Side-chain swaps in an antibody Fv against an ETS domain-containing protein

The target is an ETS domain-containing protein from Protostomia, possibly a single domain of it.

Target sequence: GQIQLWQFLLELLSDCGNSSCITWEGTNGEFKMIDPDEVARRWGERKSKPNMNYDKMSRALRYYYDKNIMTKVHGKRYAYKFDFAGLAQTMQPATVDPVINA

Starting Fv, with each chain numbered sequentially: VH: QVQLVQSGAEVKKPGASVKVSCKASGYTITDYNMQWVRQAPGQGLEWMGDINYERDTAEYTENFKDRVTMTRDTSTSTVYMELSSLRSEDTAVYYCARDYETPRSGGRFDVWGQGTLVTVSS VL: DIQMTQSPSSLSASVGDRVTITCGASENIDISVNWYQQKPGKAPKLLIYGASNLEDGVPSRFSGSGSGTDFTLTISSLQPEDFATYYCQNIATEVITFGQGTKVEIK

This is the structural model for those sequences.
């Protein structure tokens, strides 16, 4: 199926070879984009959107705040935190994943 | 008491440029995105673009990206929108708006400037 | 881009009436919808965010509901100061879009 932005970010974070652009840090689920332009570029490649950038990606990430999938770590630049309890709810069979970054 | 105060009305000829200022008080402009929205007479609201709070960069809709520049000056707490190559259909009220968010809540335009009327006529 | 379609375009109502305005999204945007009120010559004012959350300082006669593609703004008992134009807003996607507006007029 079509990959969602939260899945893409987890994919990158699961491979320590990507630590130059994105890495886990802080409390459980917290991560930081070390190179947000590179993360956005890779997201654009995955979605065939060559004009993707961090500004667009960050706006799309706000969709997840209301769904309890992710929160912004205010005061830490480029830092976000997965909410794994909320993410587990998203993976339930009856949960419909919304279109983000269409 | 968060407040956005915009510069005064402007009358321009086709082909000219206009630069609208939006001065913020009561909060730190590097904490939230700043949005620009326009409204032609008798028409609805049209989003033009915004400035990202984390990096001082701007994004514009396709309709405006070739003619608009949005900037900010953190030392004066002021955001600017400049629209070039003006046409009569650019006659509108231009608003700045703060895009408020919390860790658990997506964005909303909670505070708006009073609006700046730009009239483009020959 | 997500198209937001409001209905009706205008309506006439009396003080005390229950008023319902709808907003349809061209794609599923979950609850990422805000509602604004605008009076002539004034900037829009935020009423509802996240489909159903009442902004601080907004009277409780305003309420919002819906998820997915169908959203509703309700004014339970219309007051004289509620005659205005109302806009829904998609905040779910990288391009922010507004509905075309619904004008509520005095009957």
């Amino acid at each position: 199926g079509q990959i969602q932005l939260w899945q893409f970010l987890l994919e990158l974070l699961s491979d320590c070879g990507n630590s130059s652009c994105i890495t886990w840090e802080g409390t459980n689920g917290e991560f930081k984009m070390i190179d947000p332009d590179e993360v956005a570029r890779r997201w654009g490649e995955r979605k065939s959107k060559p004009n993707m950038n961090y500004d667009k990606m960050s706006r799309a990430l706000r969709y997840y705040y209301d769904k309890n999938i992710m929160t912004k770590v205010h005061g830490k630049r480029y830092a976000y935190k997965f909410d794994f309890a909320g993410l587990a709810q998203t993976m339930q069979p009856a949960t419909v994943d919304p279109v983000i970054n269409a | 008491q968060v407040q956005l105060v915009q510069s005064g009305a402007e009358v321009k000829k086709p082909g000219a440029s206009v630069k609208v200022s939006c001065k913020a008080s009561g909060y730190t402009i590097t904490d939230y995105n700043m949005q620009w929205v326009r409204q032609a007479p008798g028409q609805g609201l049209e989003w033009m673009g915004d400035i990202n709070y984390e990096r001082d960069t701007a994004e514009y809709t396709e309709n405006f990206k070739d003619r608009v520049t949005m900037t900010r000056d953190t030392s004066t707490s002021t955001v600017y929108m400049e629209l070039s190559s003006l046409r009569s259909e650019d006659t509108a009220v231009y608003y700045c708006a703060r895009d408020y968010e919390t860790p658990r809540s997506g964005g909303r335009f909670d505070v708006w400037g009073q609006g700046t009327l730009v009239t483009v006529s020959s | 881009d997500i198209q937001m379609t409001q209905s009706p375009s205008s309506l006439s109502a009396s003080v005390g009436d229950r008023v319902t305005i709808t907003c349809g999204a061209s794609e599923n945007i979950d609850i990422s919808v805000n509602w604004y009120q605008q009076k002539p010559g004034k900037a829009p004012k935020l009423l509802i965010y996240g489909a159903s959350n009442l902004e601080d300082g907004v009277p409780s006669r305003f309420s919002g509901s819906g998820s997915g593609t169908d959203f509703t703004l309700t004014i339970s008992s219309l007051q004289p100061e509620d005659f205005a134009t109302y806009y829904c807003q998609n905040i779910a996607t990288e391009v922010i879009t507004f509905g075309q507006g619904t004008k509520v007029e005095i009957k």

Every structure and outcome here comes from computational prediction, and none has been measured in an assay.

What does light I96Q, in CDR-L3, do to the starting baseline?

Result: The swap is predicted to be deleterious and is dropped. Both side chains rest against target R59, so the contacts do not explain the loss.

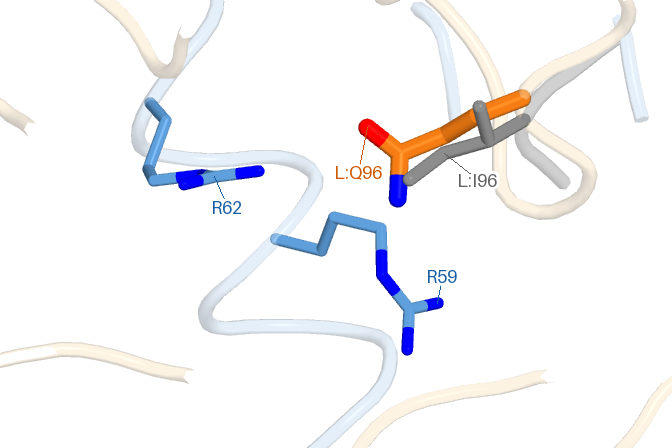
Light I96Q near target R59 and R62, with the old side chain gray, the new one orange and target residues blue. Throughout, dashed lines are the polar contacts of just the one model drawn; the text follows the consensus of the predictions, so the two can differ.

How does heavy R55S, in CDR-H2, fare?

Result: It is predicted to weaken binding greatly, so arginine stays. Arginine forms salt bridges with target D37 and D55 and lies against target Y54. The variant cannot be placed reliably, plausibly because serine has neither the charge nor the reach for these contacts.

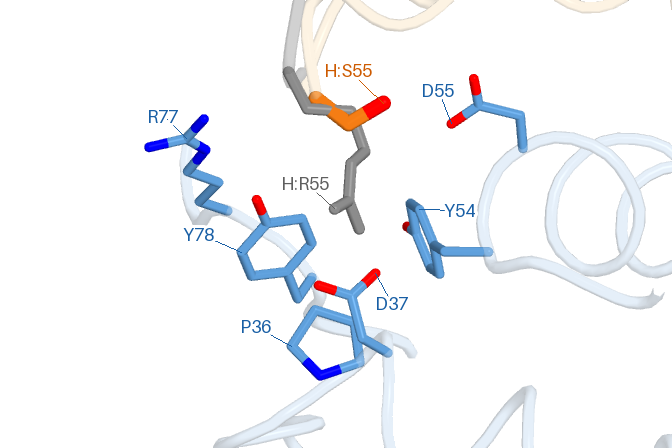
Heavy R55S laid onto the baseline pose, near target D37, Y54 and D55.

What follows from heavy R104A, in CDR-H3?

Result: Weaker binding is predicted, and the baseline stands. Arginine hydrogen-bonds to target N68, contacts T71 and pairs with D83. Alanine, short and uncharged, only grazes target Y65, D66 and T71.

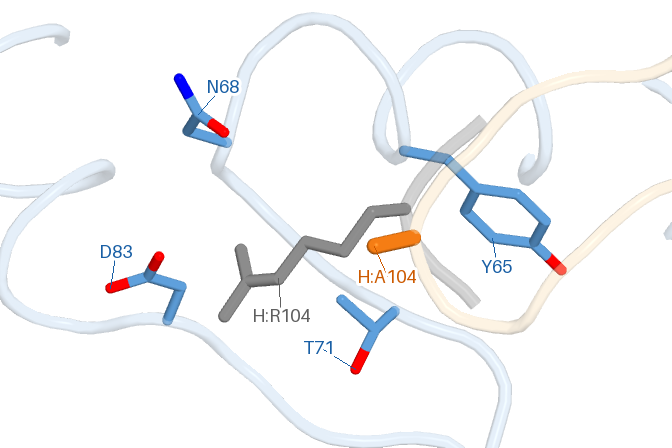
Heavy R104A with target Y65, N68, T71 and D83.

What is the effect of heavy E54D, in CDR-H2?

Result: This swap is predicted to be strongly deleterious and is discarded. Aspartate keeps the salt bridge to target K72 and hydrogen bonds to Y54 and R77, but loses the bond to the target Y78 backbone. Heavy P103 and R104 also lose contacts, suggesting that an acid one carbon shorter shifts the wider fit.

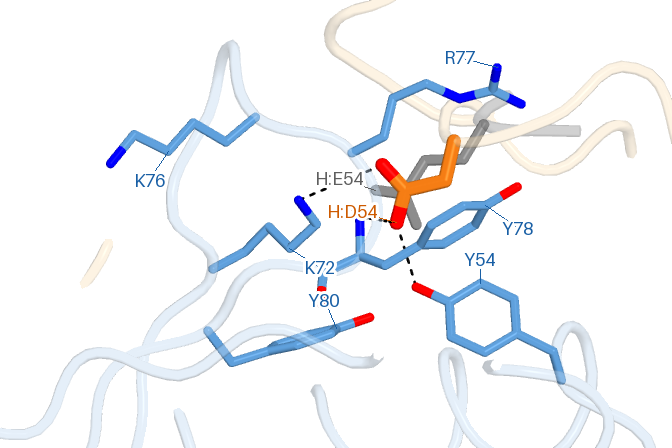
Heavy E54D among target Y54, K72, R77 and Y78.

How does heavy T57S, also in CDR-H2, compare?

Result: It is predicted to be neutral, and threonine remains. Both residues carry a hydroxyl and hydrogen-bond to target D55, so threonine's methyl group seems dispensable.

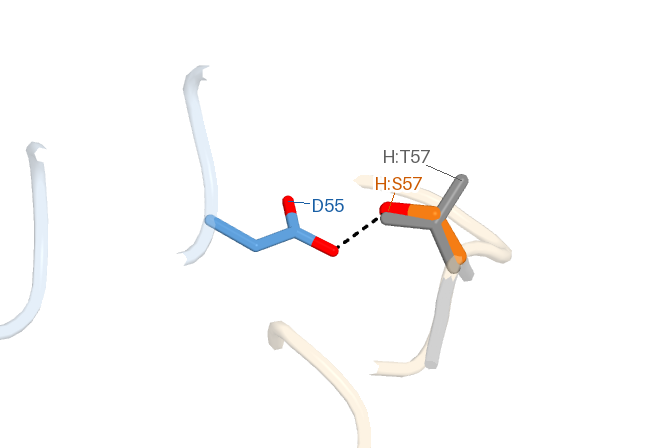
Heavy T57S beside target D55.

What happens with light I29L, in CDR-L1?

Result: Predicted binding is essentially unchanged, and the swap is not adopted. Either isomer only brushes target Y63. Elsewhere, light T93 gains a contact with target V99 while light A92 loses one with target Y63.

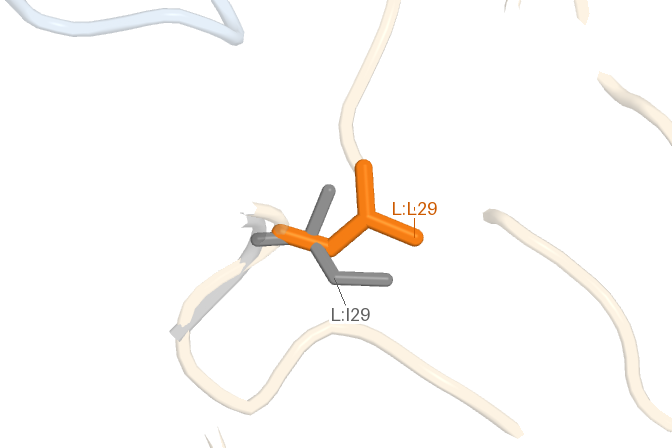
Light I29L, with no target residue near enough to draw.

What does heavy A58R do in CDR-H2?

Result: The variant is predicted to bind much more weakly, so alanine stays. Neither residue makes much contact with target D55, but heavy R104 loses target T71 and D83. The bulkier side chain may disturb the fit indirectly.

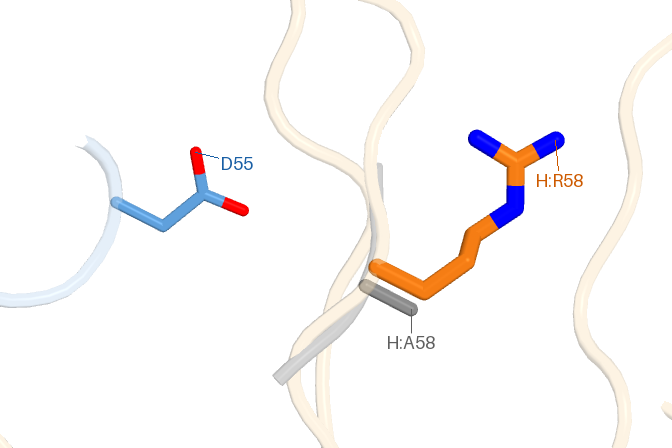
Heavy A58R beside target D55.

How does the interface respond to heavy Y53P, in the same loop?

Result: A strongly deleterious effect is predicted, and tyrosine is retained. Although tyrosine only skims target K72 and H74, the variant has no dependable pose. Proline restricts the backbone and may distort the loop that presents heavy E54 and R55.

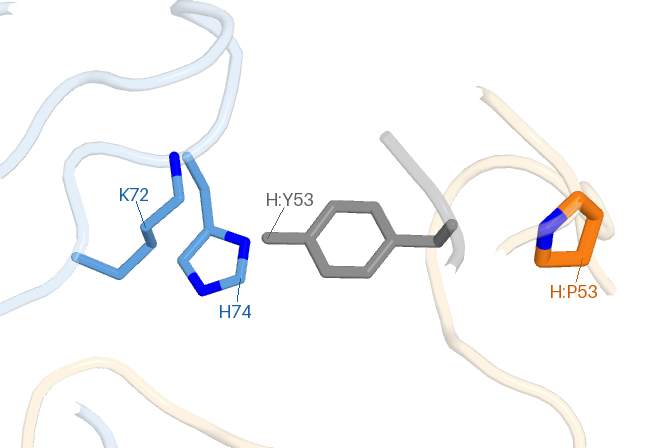
Heavy Y53P laid onto the baseline pose, near target K72 and H74.

What comes of heavy E59Q, in CDR-H2?

Result: It is predicted to weaken binding and is set aside. Glutamate hydrogen-bonds to target N53 and lies against D55 and K56. Glutamine removes a like-charge encounter with target D55 but makes only glancing contacts. With target K56 and R59 nearby, negative charge may help on balance.

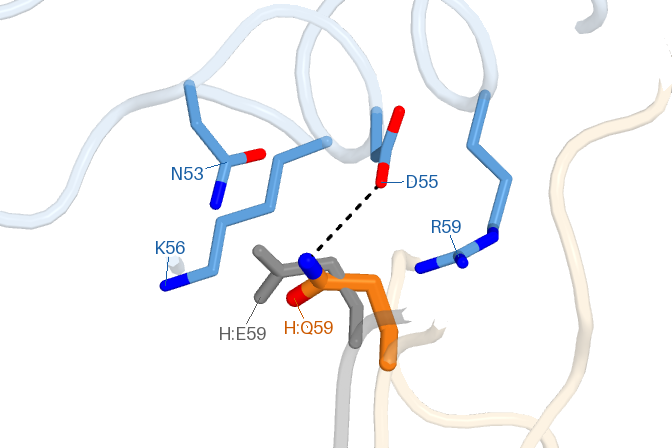
Heavy E59Q with target N53, D55, K56 and R59.

How does light D30Y, in CDR-L1, fare?

Result: The swap is predicted to be beneficial and joins the baseline. Tyrosine keeps aspartate's contacts with target Y63 and K67 and adds D66. Light S32 gains a hydrogen bond to target D66, and heavy D50 gains packing against target R59. A broad, uncharged ring probably suits this patch better than an acid near another acid.

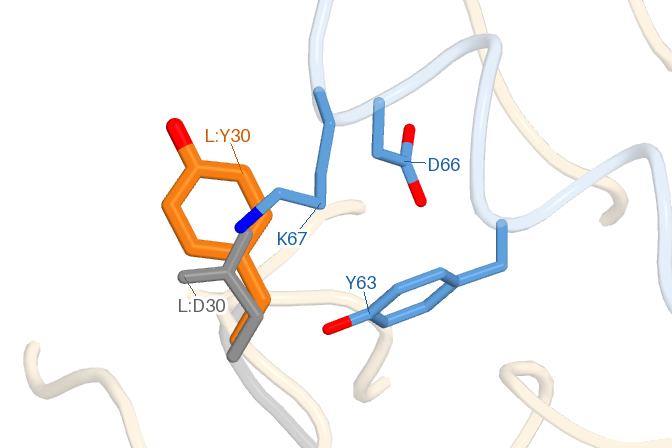
Light D30Y with target Y63, D66 and K67.

What does light I96D, in CDR-L3, do to this baseline?

Result: Binding is predicted to weaken sharply, so isoleucine stays. Here isoleucine lightly touches target R59 and R62, while aspartate forms salt bridges with both. However, heavy E101 loses its bridge to target R62, and heavy G106 its backbone hydrogen bond to target D66. The new acid may compete with existing partners and be costly to remove from water.

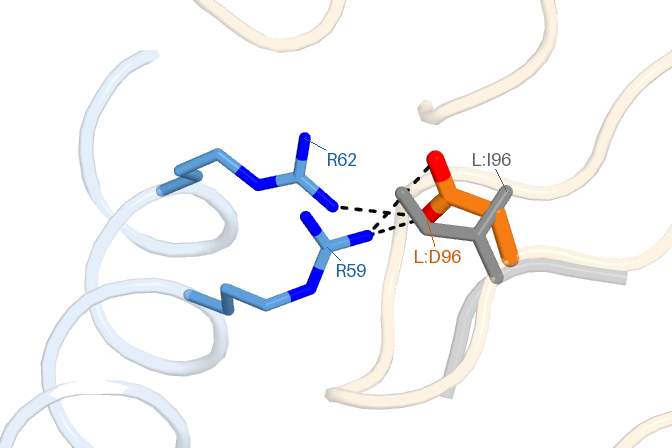
Light I96D near target R59 and R62.

What is the effect of heavy E59D, in CDR-H2?

Result: It is predicted to strengthen binding and is carried forward with light Y30. Aspartate keeps the hydrogen bond to target N53, adds salt bridges with K56 and R59, and avoids the close like-charge approach to D55. The shorter acid seems to place its charge better, although heavy R104 loses its hydrogen bond to target N68.

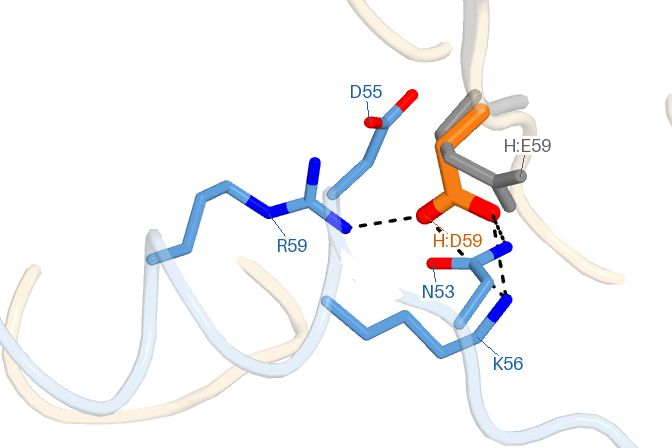
Heavy E59D with target N53, D55, K56 and R59.

What follows from heavy D59Q at that position?

Result: This variant is predicted to be strongly deleterious, and aspartate remains. Glutamine still hydrogen-bonds to target N53, but both salt bridges vanish, as does one between light E94 and target K49. Hydrogen bonding apparently cannot replace the charge.

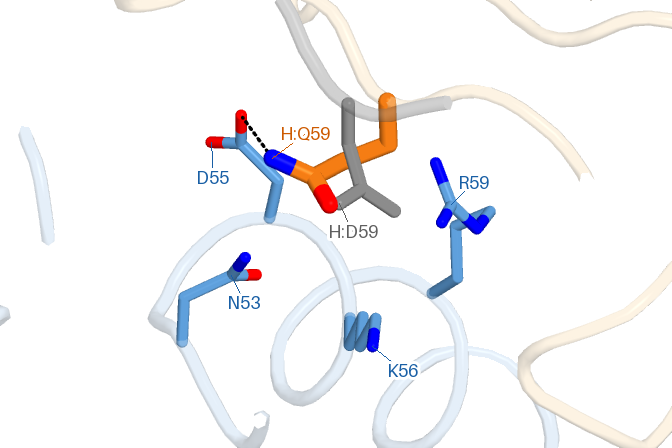
Heavy D59Q with target N53, D55, K56 and R59.

How does heavy A58V, next door, compare?

Result: Predicted binding weakens, and the baseline holds. Alanine hardly meets target D55, whereas valine makes a backbone hydrogen bond to it, but heavy E101 loses contact with target H74. As with arginine, extra bulk here may carry a cost elsewhere.

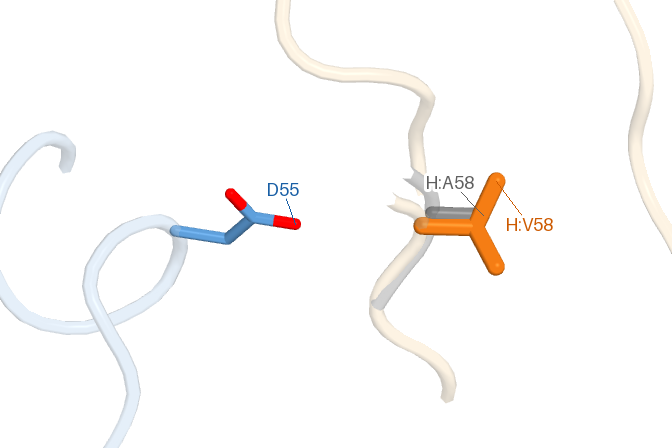
Heavy A58V beside target D55.

What happens with heavy D59M, in CDR-H2?

Result: The swap is predicted to weaken binding greatly and is dropped. Methionine leans on target R59 but offers none of aspartate's polar bonds, while heavy W47 and D50 lose their packing against that arginine. Nonpolar contact looks like a poor substitute for an acid.

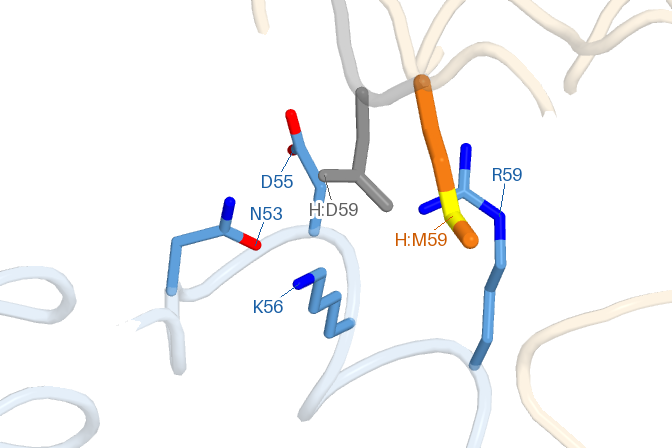
Heavy D59M with target N53, D55, K56 and R59.

What does heavy G107R do in CDR-H3?

Result: It is predicted to be highly deleterious, so glycine stays. Glycine just reaches target R62, and the variant yields no trustworthy pose. A large cation could crowd and repel that arginine, or the loop may need glycine's flexibility.

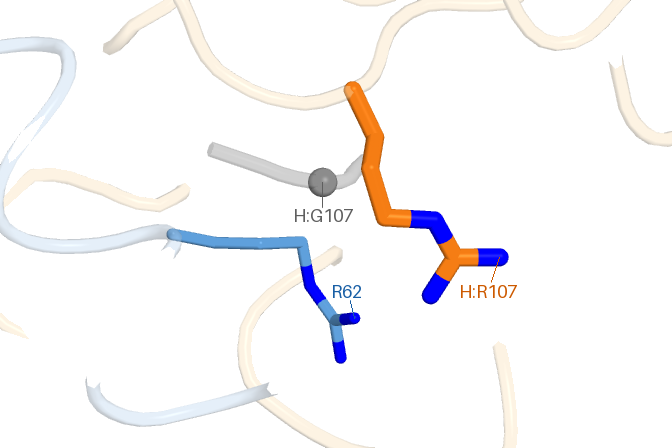
Heavy G107R near target R62.

How does heavy T57W, in CDR-H2, fare?

Result: Much weaker binding is predicted, leaving the baseline unchanged. Tryptophan loses threonine's hydrogen bond to target D55, and heavy N52 stops packing there too, although heavy R55 gains a salt bridge to it. Since serine is tolerated, this position seems to suit a small hydroxyl-bearing residue.

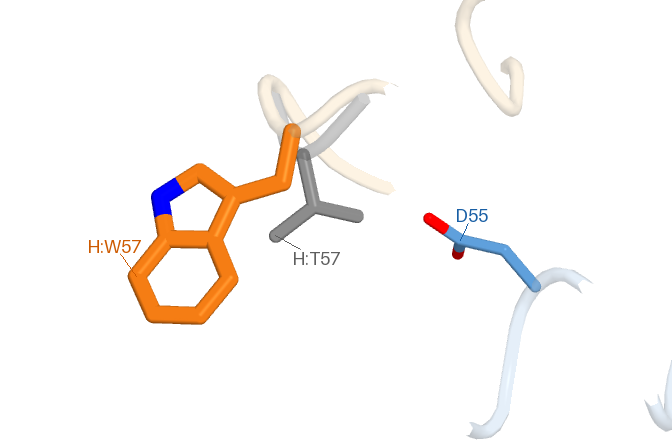
Heavy T57W beside target D55.

The best design combines light D30Y and heavy E59D. It is predicted to bind far more strongly than the start, with a confidently modelled interface.

Final sequence: VH: QVQLVQSGAEVKKPGASVKVSCKASGYTITDYNMQWVRQAPGQGLEWMGDINYERDTADYTENFKDRVTMTRDTSTSTVYMELSSLRSEDTAVYYCARDYETPRSGGRFDVWGQGTLVTVSS VL: DIQMTQSPSSLSASVGDRVTITCGASENIYISVNWYQQKPGKAPKLLIYGASNLEDGVPSRFSGSGSGTDFTLTISSLQPEDFATYYCQNIATEVITFGQGTKVEIK

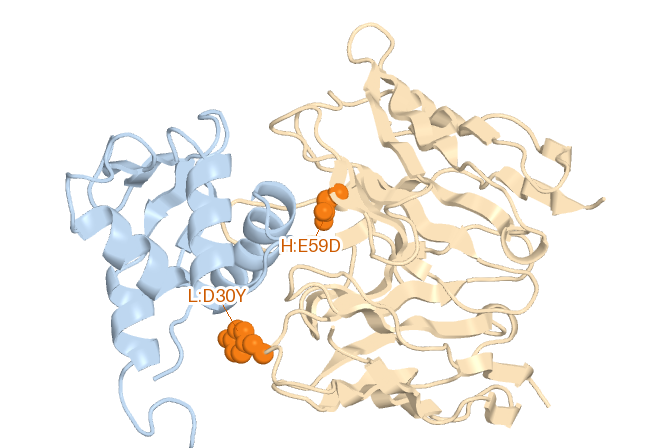
The final complex, with the target pale blue, the binder pale orange and the side chains from light D30Y and heavy E59D as orange spheres.

The predictions favor precisely placed acids facing the target's basic residues. Heavy D59 pairs with target K56 and R59, heavy D50 with target R59, heavy E54 with target K72, heavy D99 and E101 with target R62, and light E94 with target K49. Length matters as well as charge: aspartate is preferred at heavy 59, but glutamate at heavy 54.

They also favor arginine at heavy 55 facing target D37, threonine or serine at heavy 57 for target D55, and tyrosine at light 30 against target Y63, D66 and K67. Arginine beats alanine at heavy 104 in the starting design, though its contacts do not persist in the final one. The changes to avoid, on these predictions, are uncharged residues at heavy 59, added bulk at heavy 57, 58 or 107, proline at heavy 53, and polar replacements for light I96, even one that makes new salt bridges.